# Nanobody swaps against a TPM domain-containing protein

The target is a TPM domain-containing protein from Acidobacteriota.

Target sequence: MATFFSKLDSDRIVAAIAEAEGQSSAEIRVHVTHRKPKDLEERARRRFALLGMTKTAQRNGVLFYIAPRLRKFQILGDSGIHEKCGDDFWKEVASEMEESFRRDAFTEGILRGIEKVGEVLARHFPHSARDEDELPDTIDEEP

Starting nanobody, numbered sequentially along the chain: QVQLQESGGGLVQAGGSLRLSCAASGNISNILFMGWYRQAPGKEREFVAAIGRFGGTRYADSVKGRFTISRDNAKNTVYLQMNSLKPEDTAVYYCASGAFKYWGQGTQVTVSS

Predicted complex (target, then binder):
Amino acid sequence: MATFFSKLDSDRIVAAIAEAEGQSSAEIRVHVTHRKPKDLEERARRRFALLGMTKTAQRNGVLFYIAPRLRKFQILGDSGIHEKCGDDFWKEVASEMEESFRRDAFTEGILRGIEKVGEVLARHFPHSARDEDELPDTIDEEP
Amino acid sequence: QVQLQESGGGLVQAGGSLRLSCAASGNISNILFMGWYRQAPGKEREFVAAIGRFGGTRYADSVKGRFTISRDNAKNTVYLQMNSLKPEDTAVYYCASGAFKYWGQGTQVTVSS
């Protein structure tokens, strides 16, 4: 438990989410549980609903549900993204993340997943490049 | 906080090639994506290509097959190899990262017929 907290670089993960969201109209969330849920997919689906991720206009929310004590994760995408992606895409994302997780490289694994998902979201749900200097809602409001 | 420096622009004949470079410096450890945008006179800035930290690439349809984006992580430099250039590729090319938070000053590419 202590080694997981020391290995996770949350600043890098938050920055990666912001980058991926800035290139698309999609919502990306990462949730980390410190428990060992028996039905990871069911827990992830409940969190997806709780976070309001089914409420995007284009149905393009993505949740990374991370259980590091199990070295497992669940990735959920809403119906809009499933229409654009095939099963092979999700298998590829999972494969890269699983390899990193087996090495206890949890930050690297999460970043690889965000990159692959972010690339697909930018392709199919682009954020308008014409308004790139107007991305205030994804920027931290540090004075 | 992050600085982006483009180079490699210039004048080239149609059908020719150029390679643009974008060197990144500063607090770059948090940058996941870097890319290229371009703006022709009187037109909106448009996406050209992007590359992720782990090698994933994305291209605008208008440049697929002609342009190649690549990344040298040791030099923190991203390259855009532009082949089979057309007059419509004439624009100022900008390097960008961090969800459009960081931009270079741009490099002019002019393709003459």

All structures and binding effects here come from computation, and none has been measured.

## Across the three binding loops

Round 1 pairs G56S in the binder's CDR2 with F100I in its CDR3. If both swaps are made, the binder is predicted to bind the target far better.

G56 offers only a backbone hydrogen bond to target E115. Serine keeps that bond, adds another to E115 through its side chain, and rests against target E115 and E119. A hydroxyl suits this acidic patch because it can donate a hydrogen bond to a carboxylate. F100 only grazes target G22, and I100 has no lasting contact. Serine looks like the main contributor, but this round cannot separate the swaps. Both enter the template, the best design so far, on which each new round builds.

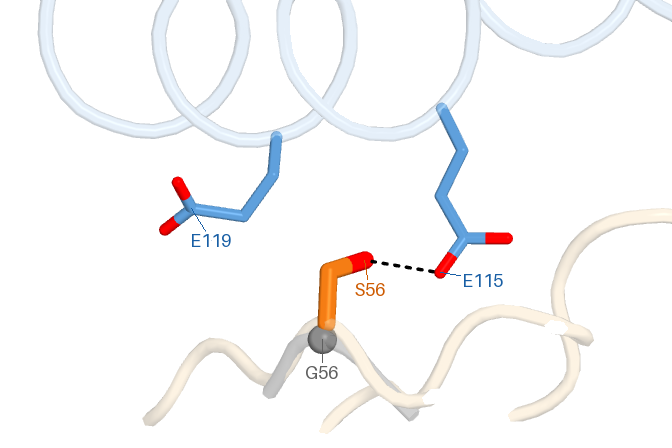
G56S beside target E115 and E119, with the old side chain in gray, the new one in orange and target residues in blue. Dashes in these pictures mark polar contacts in a single prediction; only those that persist from model to model count as bonds in the text.

In round 2, the CDR2 swap R58T is under evaluation, and the result is a far looser predicted binder than the template. R58 hydrogen-bonds to target Q23 and lies against A122 and R123 on a target helix. With threonine, the model cannot place the binder reliably. The short side chain probably lacks the reach to span these residues, and R58 stays.

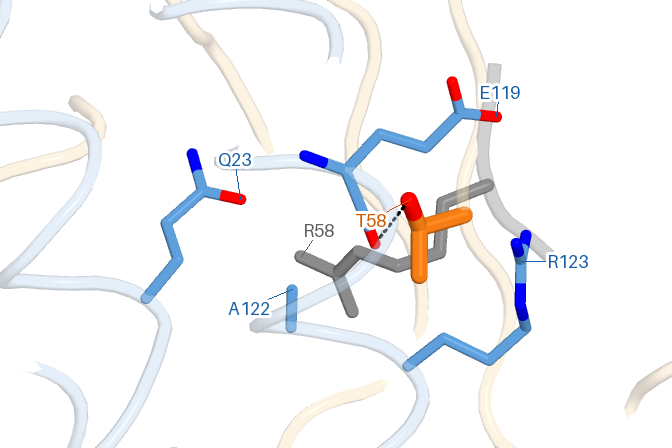
R58T with target Q23, E119, A122 and R123.

Round 3 moves to CDR1, where L32H, compared with the template, produces far looser predicted binding. L32 sits against target A16 and E115 while its backbone hydrogen-bonds to target E19. The histidine variant has no dependable docked arrangement. A flat, polar ring may be a poor substitute for leucine beside the methyl group of A16.

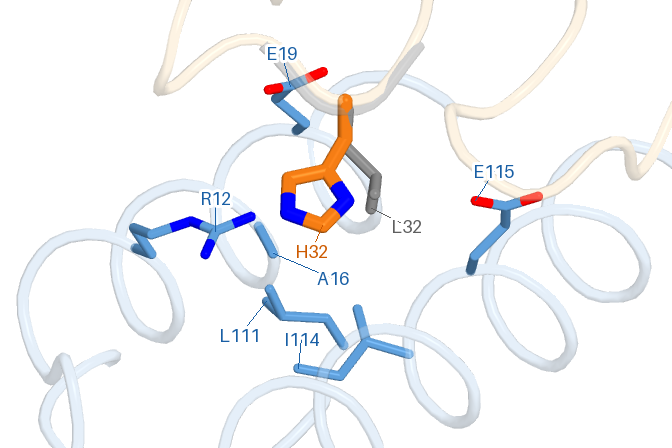
L32H laid onto the template's pose, with target A16, E19 and E115.

Round 4 tries R58Y. As long as this swap is included, the binder is expected to fall far short of the template. Tyrosine is large and can form hydrogen bonds, yet no convincing complex emerges to replace arginine's contacts with target Q23, A122 and R123. Size alone seems insufficient. Arginine's flexibility may matter, as may its positive charge near target E119.

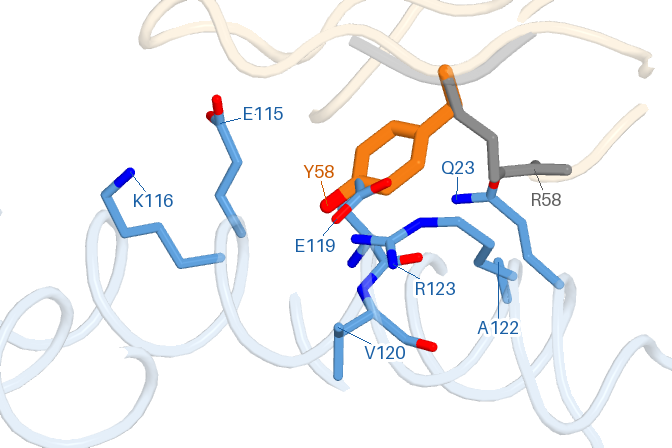
R58Y laid onto the template's pose, with target Q23, E119, A122 and R123.

Round 5 brings A99G in CDR3, and its predicted consequence for complex formation is a gain. A99 presses on target E19, whereas glycine only brushes E19, G22 and Q23. The new contacts appear elsewhere: binder F33 reaches target G118, and binder R58 settles against target E119. Removing a methyl group may let the loops sit more snugly on the helices. A99G joins the template.

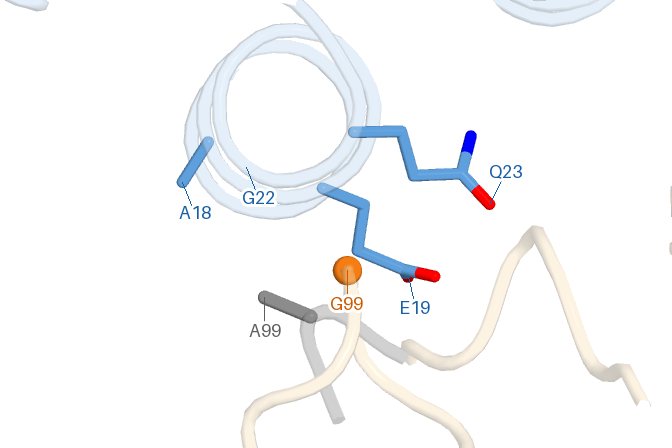
A99G with target E19, G22 and Q23.

## CDR2 along the helix that carries target E115

Looking at round 6, which combines F54R and R58F, the predicted binding verdict is strongly unfavorable. In the template, F54 covers target E108, L111, R112 and E115, and its backbone hydrogen-bonds to E115. R58 now lies along target E119, A122 and R123, without its earlier bond to Q23.

The variant cannot be docked with confidence. It plausibly puts a positive charge close to target R112 while removing one beside E119, though neither swap can be blamed individually.

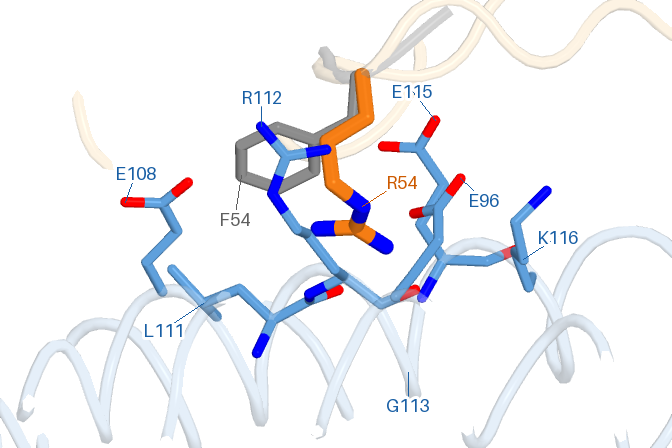
F54R laid onto the template's pose, with target E108, L111, R112 and E115.

If F54N is made alone, as in round 7, the binder is predicted to bind far worse. The model finds no trustworthy placement for it. Long charged side chains such as those of target R112 and E115 have hydrocarbon stems, which together with L111 offer a surface for a phenyl ring. Small, polar asparagine probably cannot cover that surface.

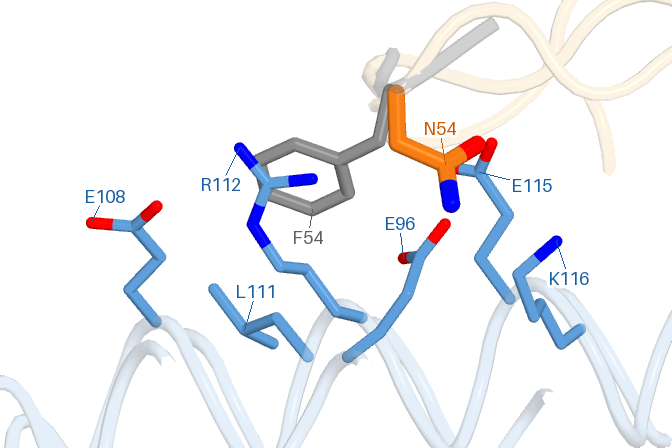
F54N laid onto the template's pose, with target E108, L111, R112 and E115.

Round 8 evaluates S56G, a return to the starting residue, and the resulting binder is a looser one than the template in the prediction. Glycine retains the backbone bond to target E115 but gives up serine's side-chain bond and packing there. Binder R58 also loses touch with target E119. Because I100 remains, this round isolates serine and shows that it contributes in the current template, which keeps it.

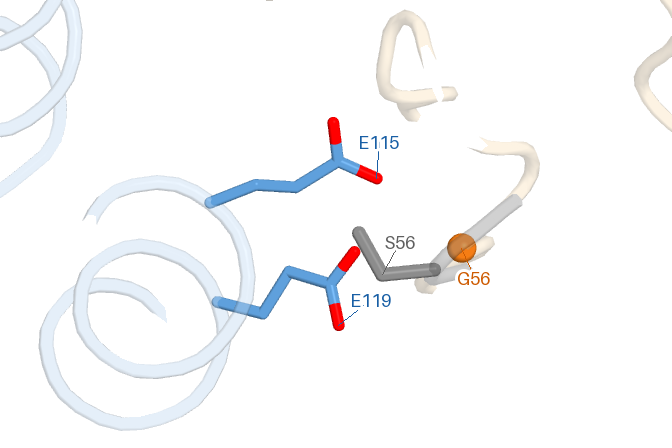
S56G with target E115 and E119.

## CDR1 between target E19 and E115

Round 9 revisits L32H, now with G99 present. Compared with the template, the swap produces looser modelled binding. This time the complex can be inspected. Histidine preserves leucine's contacts with target A16 and E115 and the backbone bond to E19, and it also touches L111 and hydrogen-bonds to E115.

Elsewhere, however, binder N30 parts from target R12, binder F33 from target G118, and binder R58 from target E119. The ring seems to gain local contacts at the expense of the wider fit, so a new hydrogen bond need not mean a better design. L32 stays.

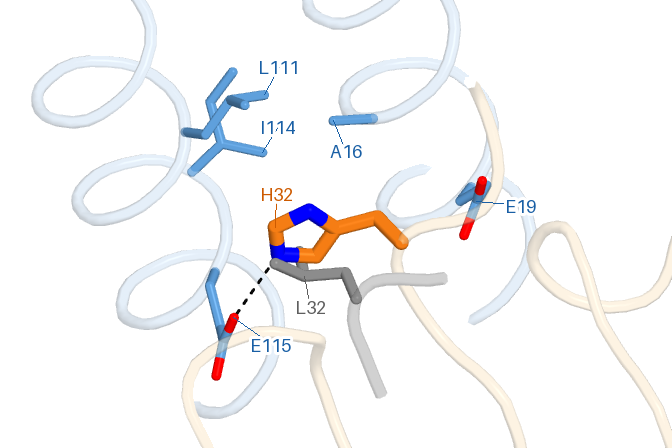
L32H with target A16, E19, L111 and E115.

Round 10 turns to F33H. With this swap included, the binder is expected to underperform the template by a wide margin. F33 bridges the target's helices, touching A20 and Q23 on one side and E115 and G118 on the other, while its backbone bonds to E19. Small residues like alanine and glycine leave room for a nonpolar ring. Histidine, smaller and more polar, probably fills that space poorly, and its binding mode is left unresolved.

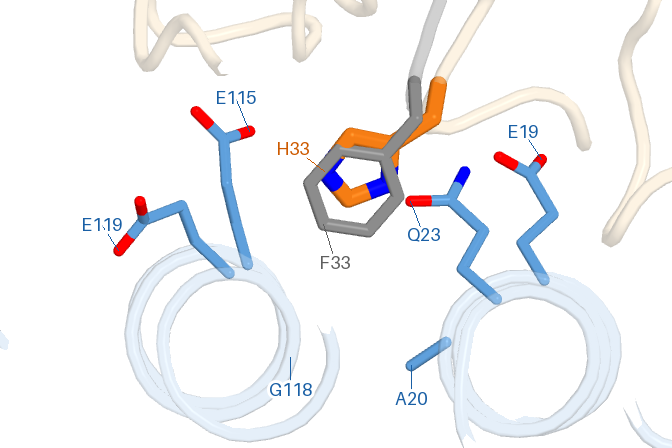
F33H with target E19, A20, Q23, E115 and G118.

## Binder position 54 and its surroundings

Round 11 joins F54L with G55T in CDR2, and the computed consequence for complex formation is a large loss. In the template, the backbones of both residues hydrogen-bond to target E115. No reliable complex is found for the variant. Leucine keeps the nonpolar character but loses the flat ring, and branched threonine may restrict a backbone shape that glycine allows. Either could be responsible.

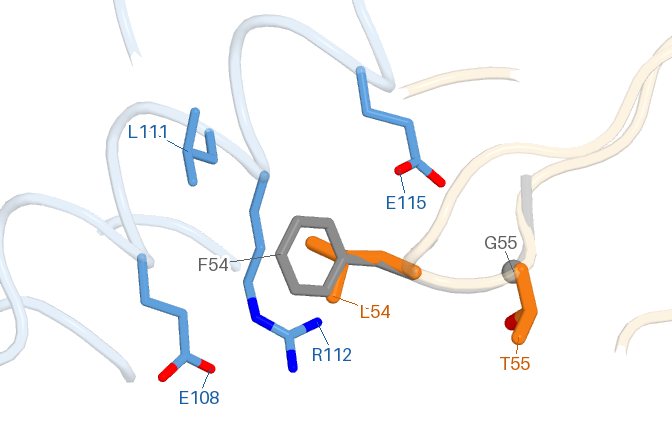
F54L and G55T laid onto the template's pose, with target E108, L111, R112 and E115.

Looking at round 12, where the CDR1 swap N30Q accompanies F54L, the predicted verdict is strongly unfavorable. N30 rests on target R12 and A15, and glutamine moves its amide one carbon farther out. Again the binder's placement is uncertain. F54L is common to this round and the previous one, which casts suspicion on it, but it has not been tested alone.

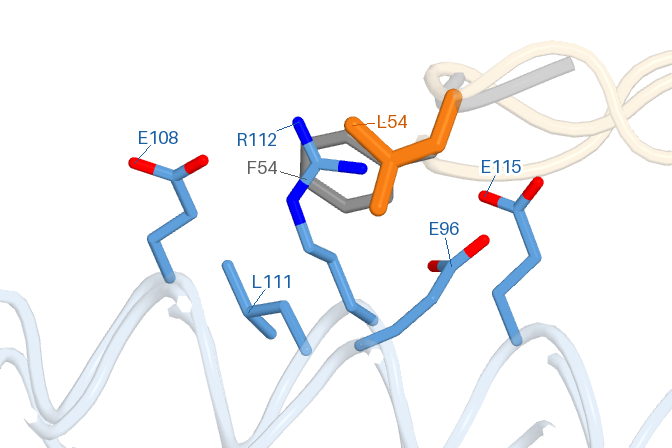
F54L laid onto the template's pose, with target E108, L111, R112 and E115.

If F54D is made, as in round 13, binding is predicted to be far worse. Aspartate could in principle pair with target R112, but it would also sit near the negative charges of target E108 and E115 and offer little to L111. The model settles on no credible complex. As with asparagine, losing the broad nonpolar ring is a likely cause.

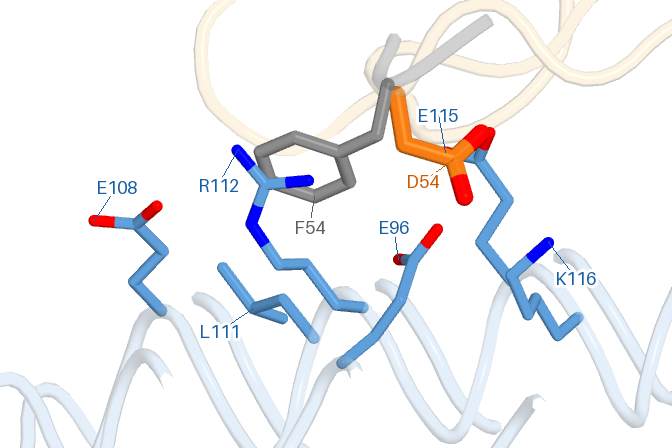
F54D laid onto the template's pose, with target E108, L111, R112 and E115.

In round 14, G52N and F54A are evaluated together, and the result is a far looser predicted binder than the template. Binder G52 only skims target E115, so asparagine adds bulk next to a heavily used target residue. Alanine meanwhile cuts the F54 side chain down to a methyl group. The variant has no well-defined docking, and while the missing ring fits the earlier pattern, the effect of G52N remains unknown.

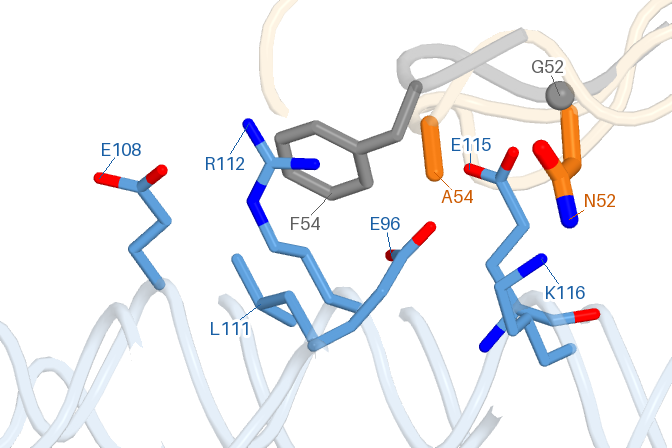
F54A and G52N laid onto the template's pose, with target E108, L111, R112 and E115.

## Loop residues near target E19

In round 15, G99L in CDR3, compared with the template, produces far looser predicted binding. Leucine packs against target E19, which glycine only brushes, but the binder shifts position. Binder N30 loses target R12, and binder F33 loses target G118. Since glycine also outperforms alanine here, a side chain at position 99 appears to hold the binder away from its better fit.

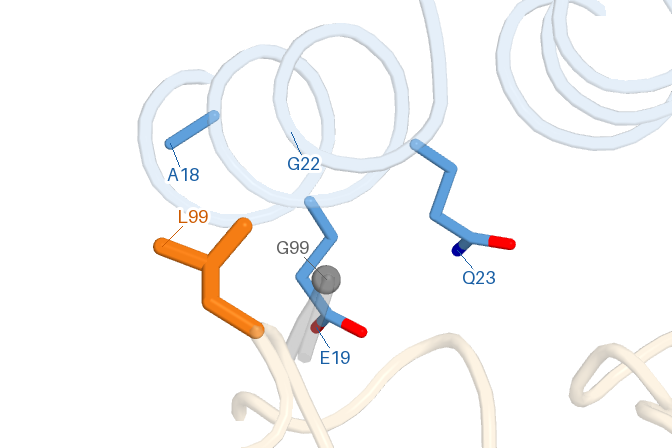
G99L with target E19, G22 and Q23.

Round 16 combines S29D and I31V in CDR1. With both included, the binder is expected to track the template closely. Position 29 makes only glancing contact with target R12 before and after, so the new negative charge finds no steady salt bridge. Position 31 likewise stays at the fringe of target E19. Binder G99 gains a backbone hydrogen bond to E19, with no evident overall benefit, and neither swap is carried forward.

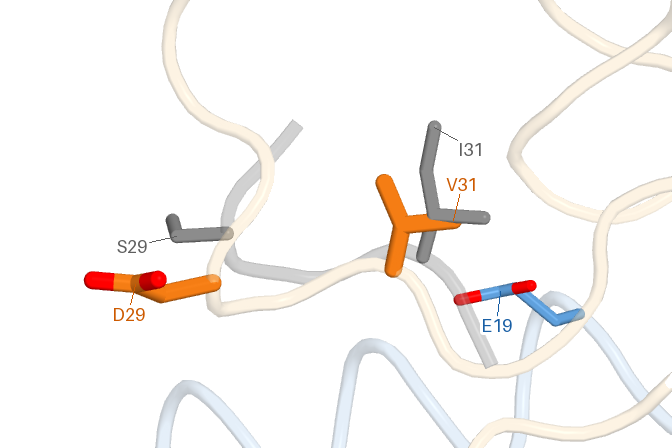
S29D and I31V with target E19.

## What this target wants from a binder

The best design is the template from round 5, carrying G56S, A99G and F100I. It is predicted to bind far better than the starting nanobody, although its modelled interface is only moderately certain.

Final sequence: QVQLQESGGGLVQAGGSLRLSCAASGNISNILFMGWYRQAPGKEREFVAAIGRFGSTRYADSVKGRFTISRDNAKNTVYLQMNSLKPEDTAVYYCASGGIKYWGQGTQVTVSS

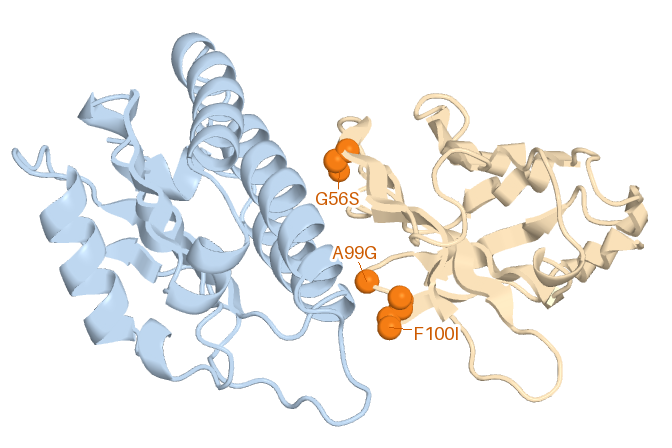
The whole final complex, with the target in pale blue, the binder in pale orange and the side chains that differ from the start as orange spheres.

The predictions favor a binder anchored on two helical glutamates. Target E19 hydrogen-bonds to the backbones of binder L32 and F33. Target E115 bonds to the backbone from binder R53 through S56, and position 56 does better with serine's small hydrogen-bond donor than with glycine.

Around these anchors, they favor nonpolar packing: leucine at binder position 32 against target A16, phenylalanine at 33 between target A20 and G118, and phenylalanine at 54 over target L111 and R112. Position 58 does best with long, flexible, positively charged arginine along target E119, A122 and R123, and position 99 with glycine. Positions 29 and 31 tolerate the modest pair of swaps tried, while the separate value of I100 is unknown.

The predictions argue against histidine at binder positions 32 and 33, small polar residues at 54, threonine or tyrosine at 58, and added bulk at 99. Although this target surface is rich in charges, it appears to reward close nonpolar fit, with extra hydrogen bonds helping where they leave that fit intact.